Q: The target is an HU family DNA-binding protein from Luteococcus: MTHCELVADIAQHTGQSAAEVGRILACLADRVAAHLKEGTKVQVNGLFVAEAAPREERPGRNPRTGEPITIPAHRAVRITASSTLRRAVRA

The starting antibody Fv, with heavy chain (HC) and light chain (LC) each numbered sequentially, is: VH: QVQLRESGPGLVKPSQTLSLTCTVSGDSVSNIKYNWNWIRQRPGRGLEWIGYISAPGKTYYNPSLRSRIAISLETAKNQLSLRLSSVSAADTAIYYCARNIYPVVKDTIIEALDFWGQGTLVTVSS VL: DIQMTQSPSSLSASVGDRVTITCRASHNVDNYLNWYQQKPGKAPKLLIYAASSLQSGVPSRFSGSGSRTDFTLTISSLQPEDFAAYYCQQAYSNHSTFGQGTRLEIK

Co-folded model of the target and the binder:
Amino acid sequence: MTHCELVADIAQHTGQSAAEVGRILACLADRVAAHLKEGTKVQVNGLFVAEAAPREERPGRNPRTGEPITIPAHRAVRITASSTLRRAVRA
Amino acid sequence: QVQLRESGPGLVKPSQTLSLTCTVSGDSVSNIKYNWNWIRQRPGRGLEWIGYISAPGKTYYNPSLRSRIAISLETAKNQLSLRLSSVSAADTAIYYCARNIYPVVKDTIIEALDFWGQGTLVTVSS
Amino acid sequence: DIQMTQSPSSLSASVGDRVTITCRASHNVDNYLNWYQQKPGKAPKLLIYAASSLQSGVPSRFSGSGSRTDFTLTISSLQPEDFAAYYCQQAYSNHSTFGQGTRLEIK
Repeated sequence: MTHCELVADIAQHTGQSAAEVGRILACLADRVAAHLKEGTKVQVNGLFVAEAAPREERPGRNPRTGEPITIPAHRAVRITASSTLRRAVRA
Repeated sequence: QVQLRESGPGLVKPSQTLSLTCTVSGDSVSNIKYNWNWIRQRPGRGLEWIGYISAPGKTYYNPSLRSRIAISLETAKNQLSLRLSSVSAADTAIYYCARNIYPVVKDTIIEALDFWGQGTLVTVSS
Repeated sequence: DIQMTQSPSSLSASVGDRVTITCRASHNVDNYLNWYQQKPGKAPKLLIYAASSLQSGVPSRFSGSGSRTDFTLTISSLQPEDFAAYYCQQAYSNHSTFGQGTRLEIK
């Protein structure tokens, strides 16, 4: 299922125009990213919890060449499925 | 194969409620893929969207008419209805029902009125 | 509400002419713009959806272009059956609106 197909599916089930659903989903993505950038954890009930966590500078390897490299300090994004979503799919 | 047909009284007196029915054949008004629209056209004027109802029953109405409109589904008869209260001569028009679709084709969402009824003239006169 | 303004309001042309009708939206409507044809005494008929996509059964002389706020319907070589009223419609908001229409008449 593509993003466009999901937008249309939600529009059909809510009675909203597809353009309205698309704008809401785009805004959701933008607001989640903005809050993670500020260090705020975001919970979307029934779907996931998203957070950004700092990762320290560390040694690593180029996955294509195997050569040693330094992985600089950065922010990583972690998304964890909600228990509600896991239970809905398991059944 | 889908057909829509409007029906109702041709003449309504001022201040009364205009009631129209659209009968759908060849598909179900409960089909989640569609919403069902009413559009009108006053004499010598262009098309004016009135509102729609979706299969789950969600409605959206033209803000200029909103206080006077009620759109509903009668799923047992495969019909949608329009009620317009407190009518005046300004409500004299041809009333159409039409189907709106939401298919996705090659990552493009299509949202358009693909089938229309023939229209029914309603005259508001003493 | 999103206002849709068509130009011209009416126009006269001859069979074989190339005709261009424009539609301008007061707000961005992306590509959620449809075109309809209405012949006298008949219900409207969908011609173009998603700004530029041709509905099944519509002759290829009809084409649509544009995005966001400025849209064009073009008839490349008019036929006698093309003399009608033409309407644009935005499907971007839950409160759809039509343009005021363009009447295309024989010269």

A: Every structure and binding effect here is a model's prediction, with no assay behind it.

Q: What comes of HC Y60->F, Y102->F and E111->M, in CDR-H2 and CDR-H3, with LC N94->F in CDR-L3?

A: The starting design, our baseline, has no reliable placement on the target, so the original contacts are unknown. Computed binding goes down. This greasier variant is not reliably placed either, and the mutations are dropped.

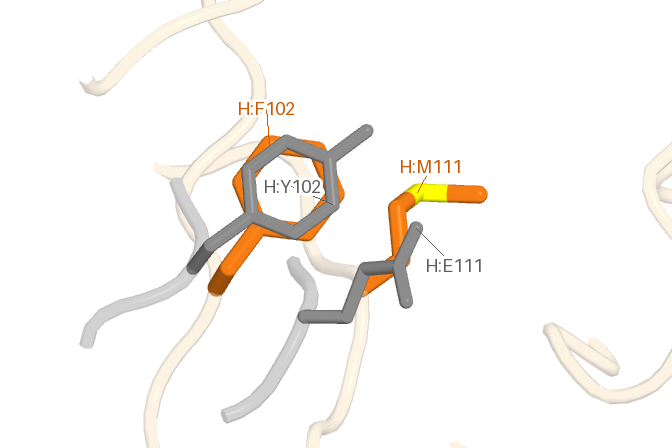
HC Y102->F and E111->M, old side chains gray and new orange, with no target residue (blue in these close-ups) near enough to draw. In every panel, a dashed line is a polar contact in that particular model; the text goes by what most predictions agree on, which may be fewer bonds.

Q: And LC N94->L alone?

A: The change is predicted to be harmful. Leucine gives up the amide's hydrogen-bonding ability, but without a trustworthy pose no specific loss can be named.

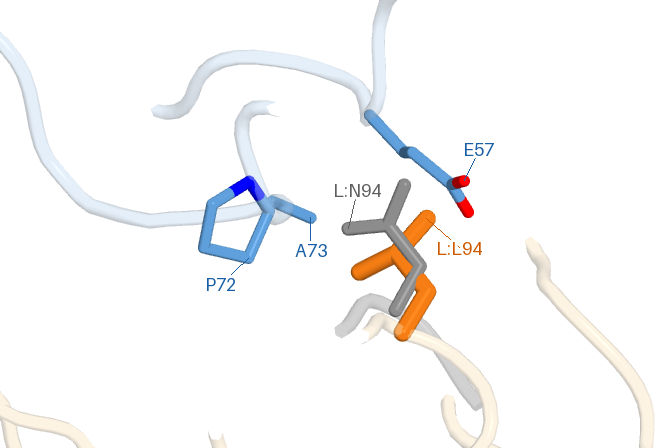
LC N94->L with target E57, P72 and A73.

Q: What about HC Y52->H in CDR-H2, plus Y102->H, I109->Y and E111->I in CDR-H3?

A: The set is predicted to diminish binding. The pose stays uncertain, and the effects cannot be separated.

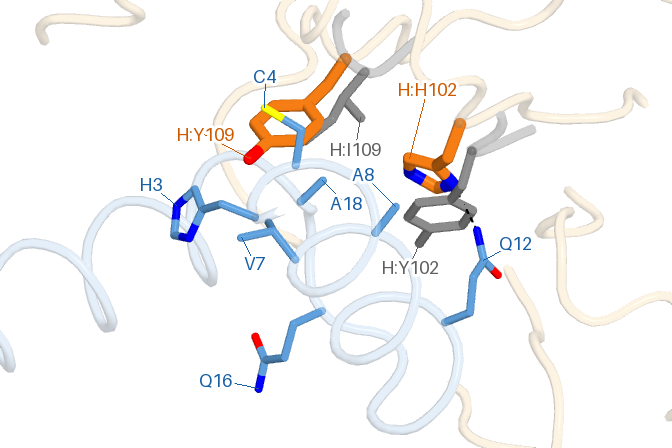
HC I109->Y and Y102->H with target residues including C4, V7, A8 and Q12.

Q: How does the smaller LC N94->A fare?

A: Computed binding goes down, again with no dependable pose. Since both leucine and alanine fall short, asparagine's polarity may matter more than its size.

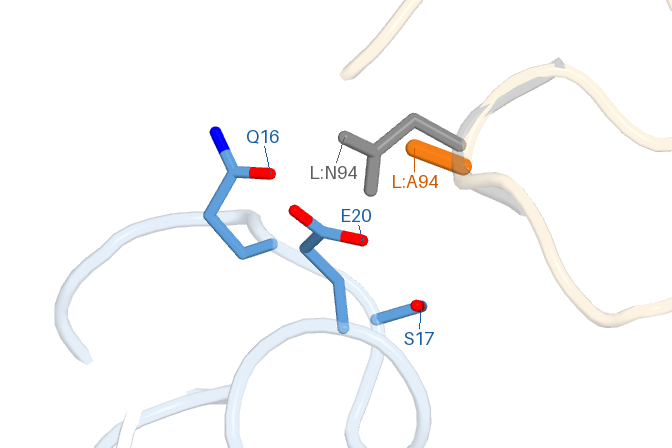
LC N94->A with target Q16, S17 and E20.

Q: What does HC Y102->P do?

A: It is predicted to be damaging. Proline removes the aromatic ring and constrains the loop, but there are no credible contacts to explain the result.

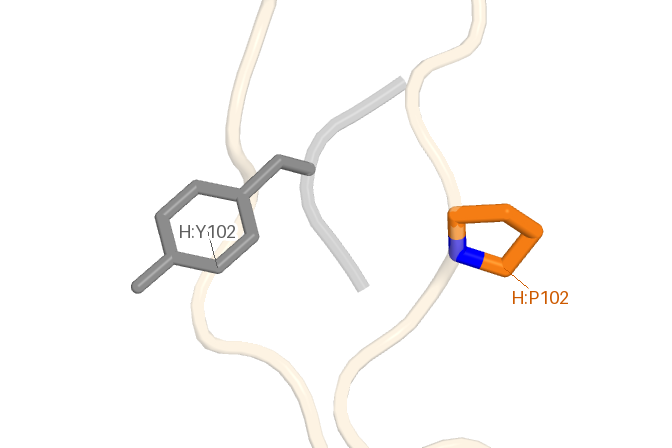
HC Y102->P, with no target residue near enough to draw.

Q: And HC Y52->F, which removes only a hydroxyl?

A: This is predicted to diminish binding. The hydroxyl may be useful, although the unsettled pose cannot show how.

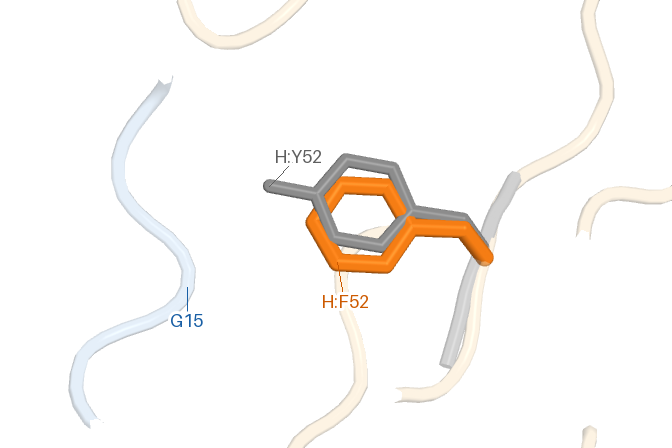
HC Y52->F with target G15.

Q: What about HC I109->D with LC Y32->L in CDR-L1?

A: The pair is predicted to be harmful, and the uncertain placement offers no explanation. The starting design remains the baseline.

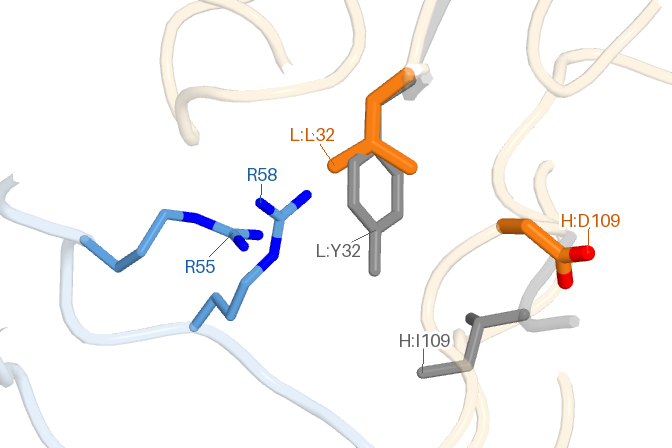
HC I109->D and LC Y32->L with target R55 and R58.

Q: What follows from HC P56->R in CDR-H2 with LC Y92->G in CDR-L3?

A: Neither original residue has known contacts. Computed binding goes up sharply, a defined pose emerges, and this becomes the baseline. HC R56 rests against target Q12 and H13 and hydrogen-bonds to H13, while the LC G92 backbone hydrogen-bonds to target R23. Removing the bulky ring may let the loop approach R23, but this variant cannot apportion the credit.

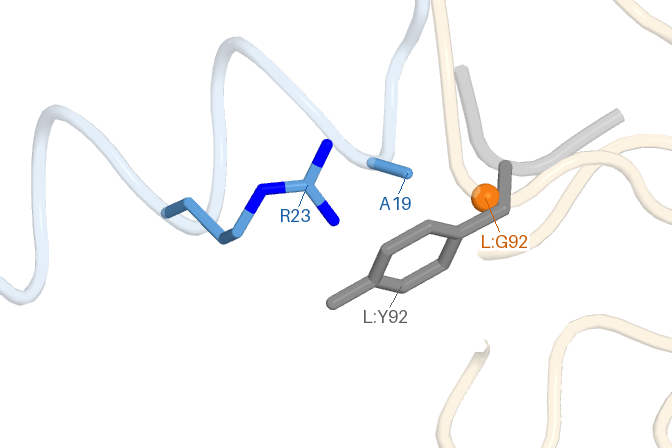
LC Y92->G with target A19 and R23.

Q: What happens with HC I32->R in CDR-H1 and the reversal LC G92->Y?

A: In the baseline, the HC I32 backbone hydrogen-bonds to target Q12, and the LC G92 backbone to target R23. The pair is predicted to be severely damaging, and the defined pose disappears. Crowding by tyrosine is plausible, though arginine could also contribute. Neither is kept.

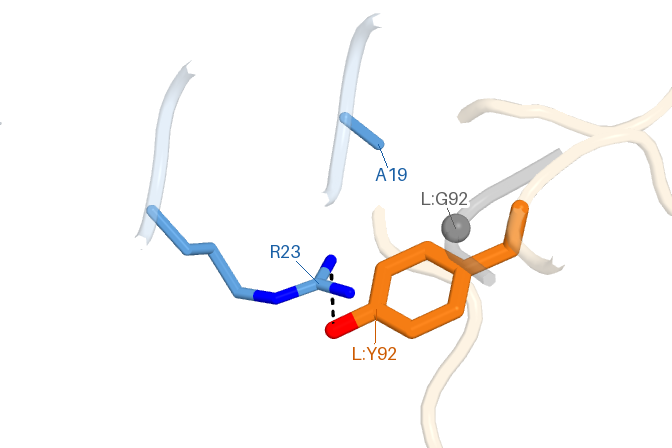
LC G92->Y with target A19 and R23.

Q: How about HC Y60->Q?

A: HC Y60 only grazes target G15. The mutation is predicted to boost binding and joins the baseline. Glutamine lies against G15 and hydrogen-bonds to its backbone. Glycine has no side chain to grip, so a flexible amide probably suits this target loop better than a rigid ring.

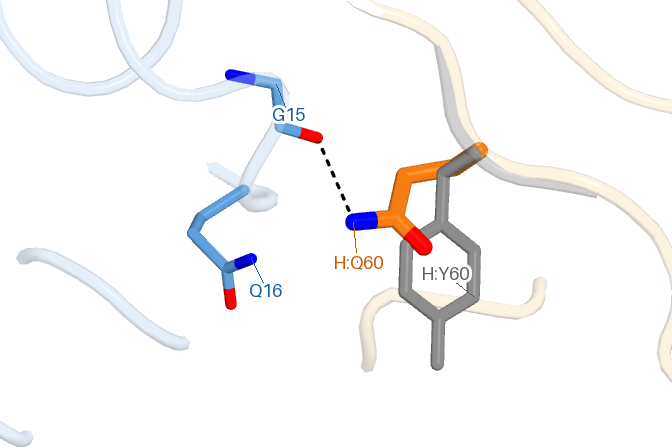
HC Y60->Q with target G15 and Q16.

Q: What of HC I32->R, S54->T, R56->P and I109->L together?

A: HC I32 bonds to target Q12 through its own backbone, while HC S54 touches Q12 and bonds to that residue's backbone. HC R56 meets target Q12 and H13, bonding to H13, and HC I109 sits on target C4, V7 and A8.

The combination is predicted to be advantageous and becomes the baseline. R32 keeps the backbone bond and adds packing on Q12 and H13. T54 preserves serine's contacts, and P56 keeps the packing without the H13 bond. L109 also reaches target A18, perhaps covering this nonpolar helical patch better.

No single mutation can claim the gain. Still, R56 is evidently dispensable and R32 acceptable here, which points to LC position 92 as the likelier cause of the earlier large swings.

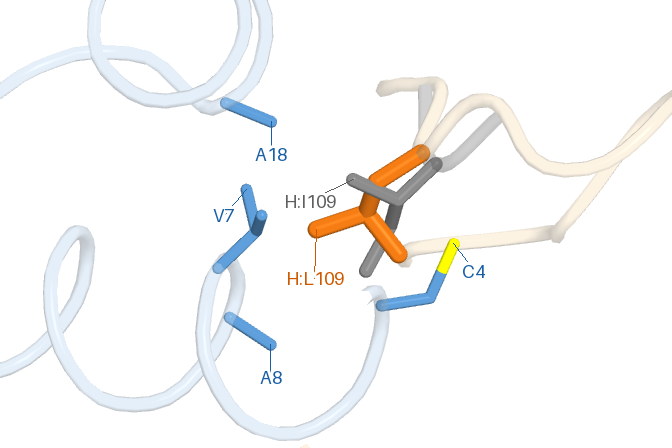
HC I109->L with target C4, V7, A8 and A18.

Q: What does HC E111->S do?

A: HC E111 lies against target A18 and hydrogen-bonds to its backbone. With serine, computed binding goes down, so glutamate stays. Serine hardly reaches A18, and bonds also vanish from HC Y102 to target Q12 and from the LC S93 backbone to target S17. Glutamate's length and charge probably suit the exposed backbone NH at the start of this helix.

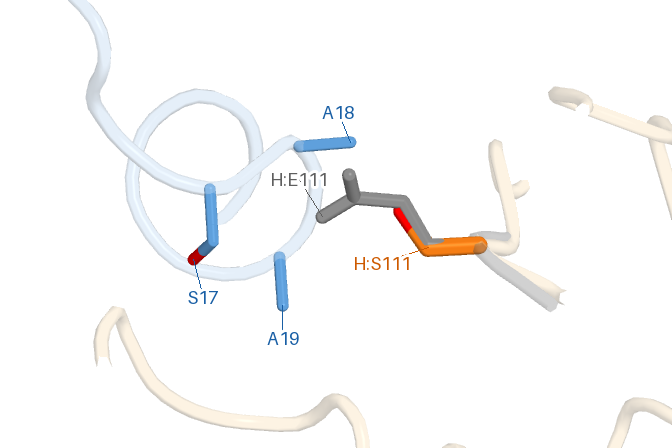
HC E111->S with target S17, A18 and A19.

Q: And reverting HC Q60->Y on this baseline?

A: HC Q60 touches target G15 and bonds to its backbone. The reversal is predicted to be harmful and is discarded. Tyrosine only brushes G15, and both HC Y52 and the LC S93 backbone lose hydrogen bonds to target S17. Glutamine may therefore help seat the whole target loop.

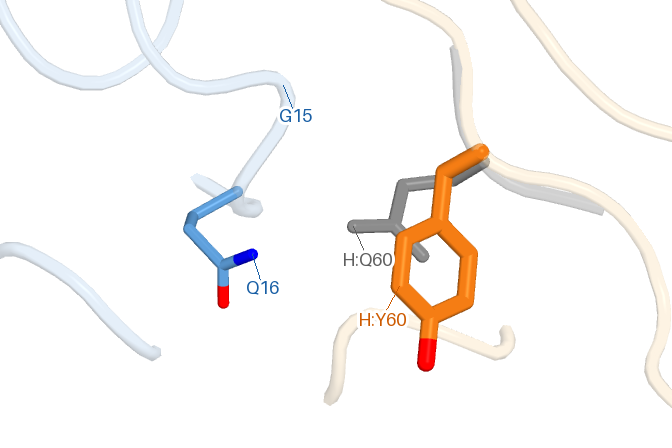
HC Q60->Y with target G15 and Q16.

Q: What about HC N35->D in CDR-H1 with LC N94->A?

A: HC N35 has only slight contact with target Q12. LC N94 packs against target Q16 and hydrogen-bonds to Q16 and S17, including the S17 backbone. Computed binding goes down steeply, no reliable pose remains, and the pair is dropped. Alanine cannot make those side-chain bonds, which fits its earlier result, but the added charge at HC 35 may share the blame.

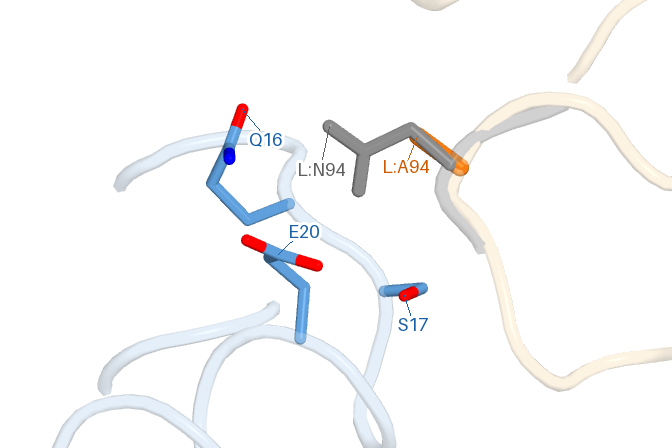
LC N94->A with target Q16, S17 and E20.

Q: How does HC A55->S in CDR-H2 fare?

A: HC A55 bonds to target Q12 through its backbone. Serine is predicted to be tolerated, with essentially no change, and the baseline keeps alanine. The backbone bond persists and the hydroxyl adds another to Q12, perhaps only repaying the cost of shedding water.

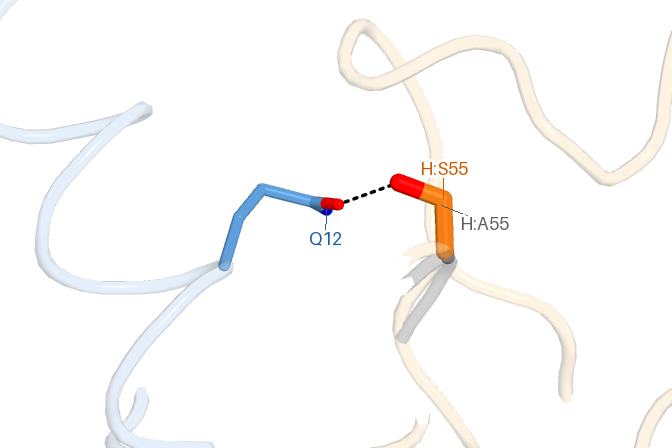
HC A55->S with target Q12.

Q: And HC R32->L, A55->F and L109->F with LC G92->R?

A: The HC R32 and A55 backbones bond to target Q12, and R32 also packs on Q12 and H13. HC L109 covers target C4, V7, A8 and A18, and the LC G92 backbone bonds to target R23. The set is predicted to diminish binding greatly and is rejected. The pose becomes unreliable. The phenylalanines may crowd close contacts, and arginine may repel R23, but neither effect is isolated.

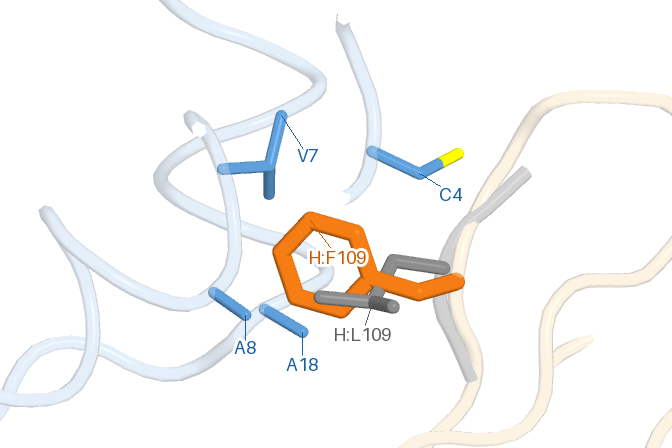
HC L109->F with target C4, V7, A8 and A18.

Q: Which design is best overall?

A: The one carrying HC I32->R, S54->T, Y60->Q and I109->L with LC Y92->G. Its predicted binding is far better than the start's, with moderate confidence in the interface. Its sequence is: VH: QVQLRESGPGLVKPSQTLSLTCTVSGDSVSNRKYNWNWIRQRPGRGLEWIGYITAPGKTQYNPSLRSRIAISLETAKNQLSLRLSSVSAADTAIYYCARNIYPVVKDTLIEALDFWGQGTLVTVSS VL: DIQMTQSPSSLSASVGDRVTITCRASHNVDNYLNWYQQKPGKAPKLLIYAASSLQSGVPSRFSGSGSRTDFTLTISSLQPEDFAAYYCQQAGSNHSTFGQGTRLEIK

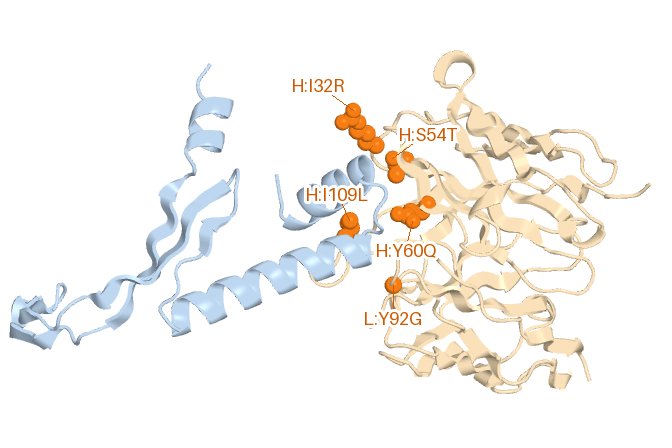
The final complex, target pale blue and binder pale orange, with side chains that differ from the start as orange spheres.

Q: What does this target want from a binder?

A: The predictions favor hydrogen bonds around target Q12 and the G15 to S17 loop, beside a compact nonpolar contact. Q12 is met by the backbones of HC R32, Y34 and A55 and the side chains of HC T54 and Y102. The loop favors polar groups at HC Y52, HC Q60 and LC N94, and the A18 backbone favors the long acidic HC E111.

Target C4, V7, A8 and A18 suit an aliphatic residue such as HC L109. Target R23 pairs with LC D30 in a salt bridge and with the backbone of LC G92, where a minimal residue appears preferable.

The predictions argue against tyrosine at HC 60, serine at HC 111, nonpolar residues at LC 94, and removing the tyrosine hydroxyl at HC 52 or the tyrosine at HC 102. Bulk at LC 92 also looks unfavorable, though that evidence comes only from combined mutations.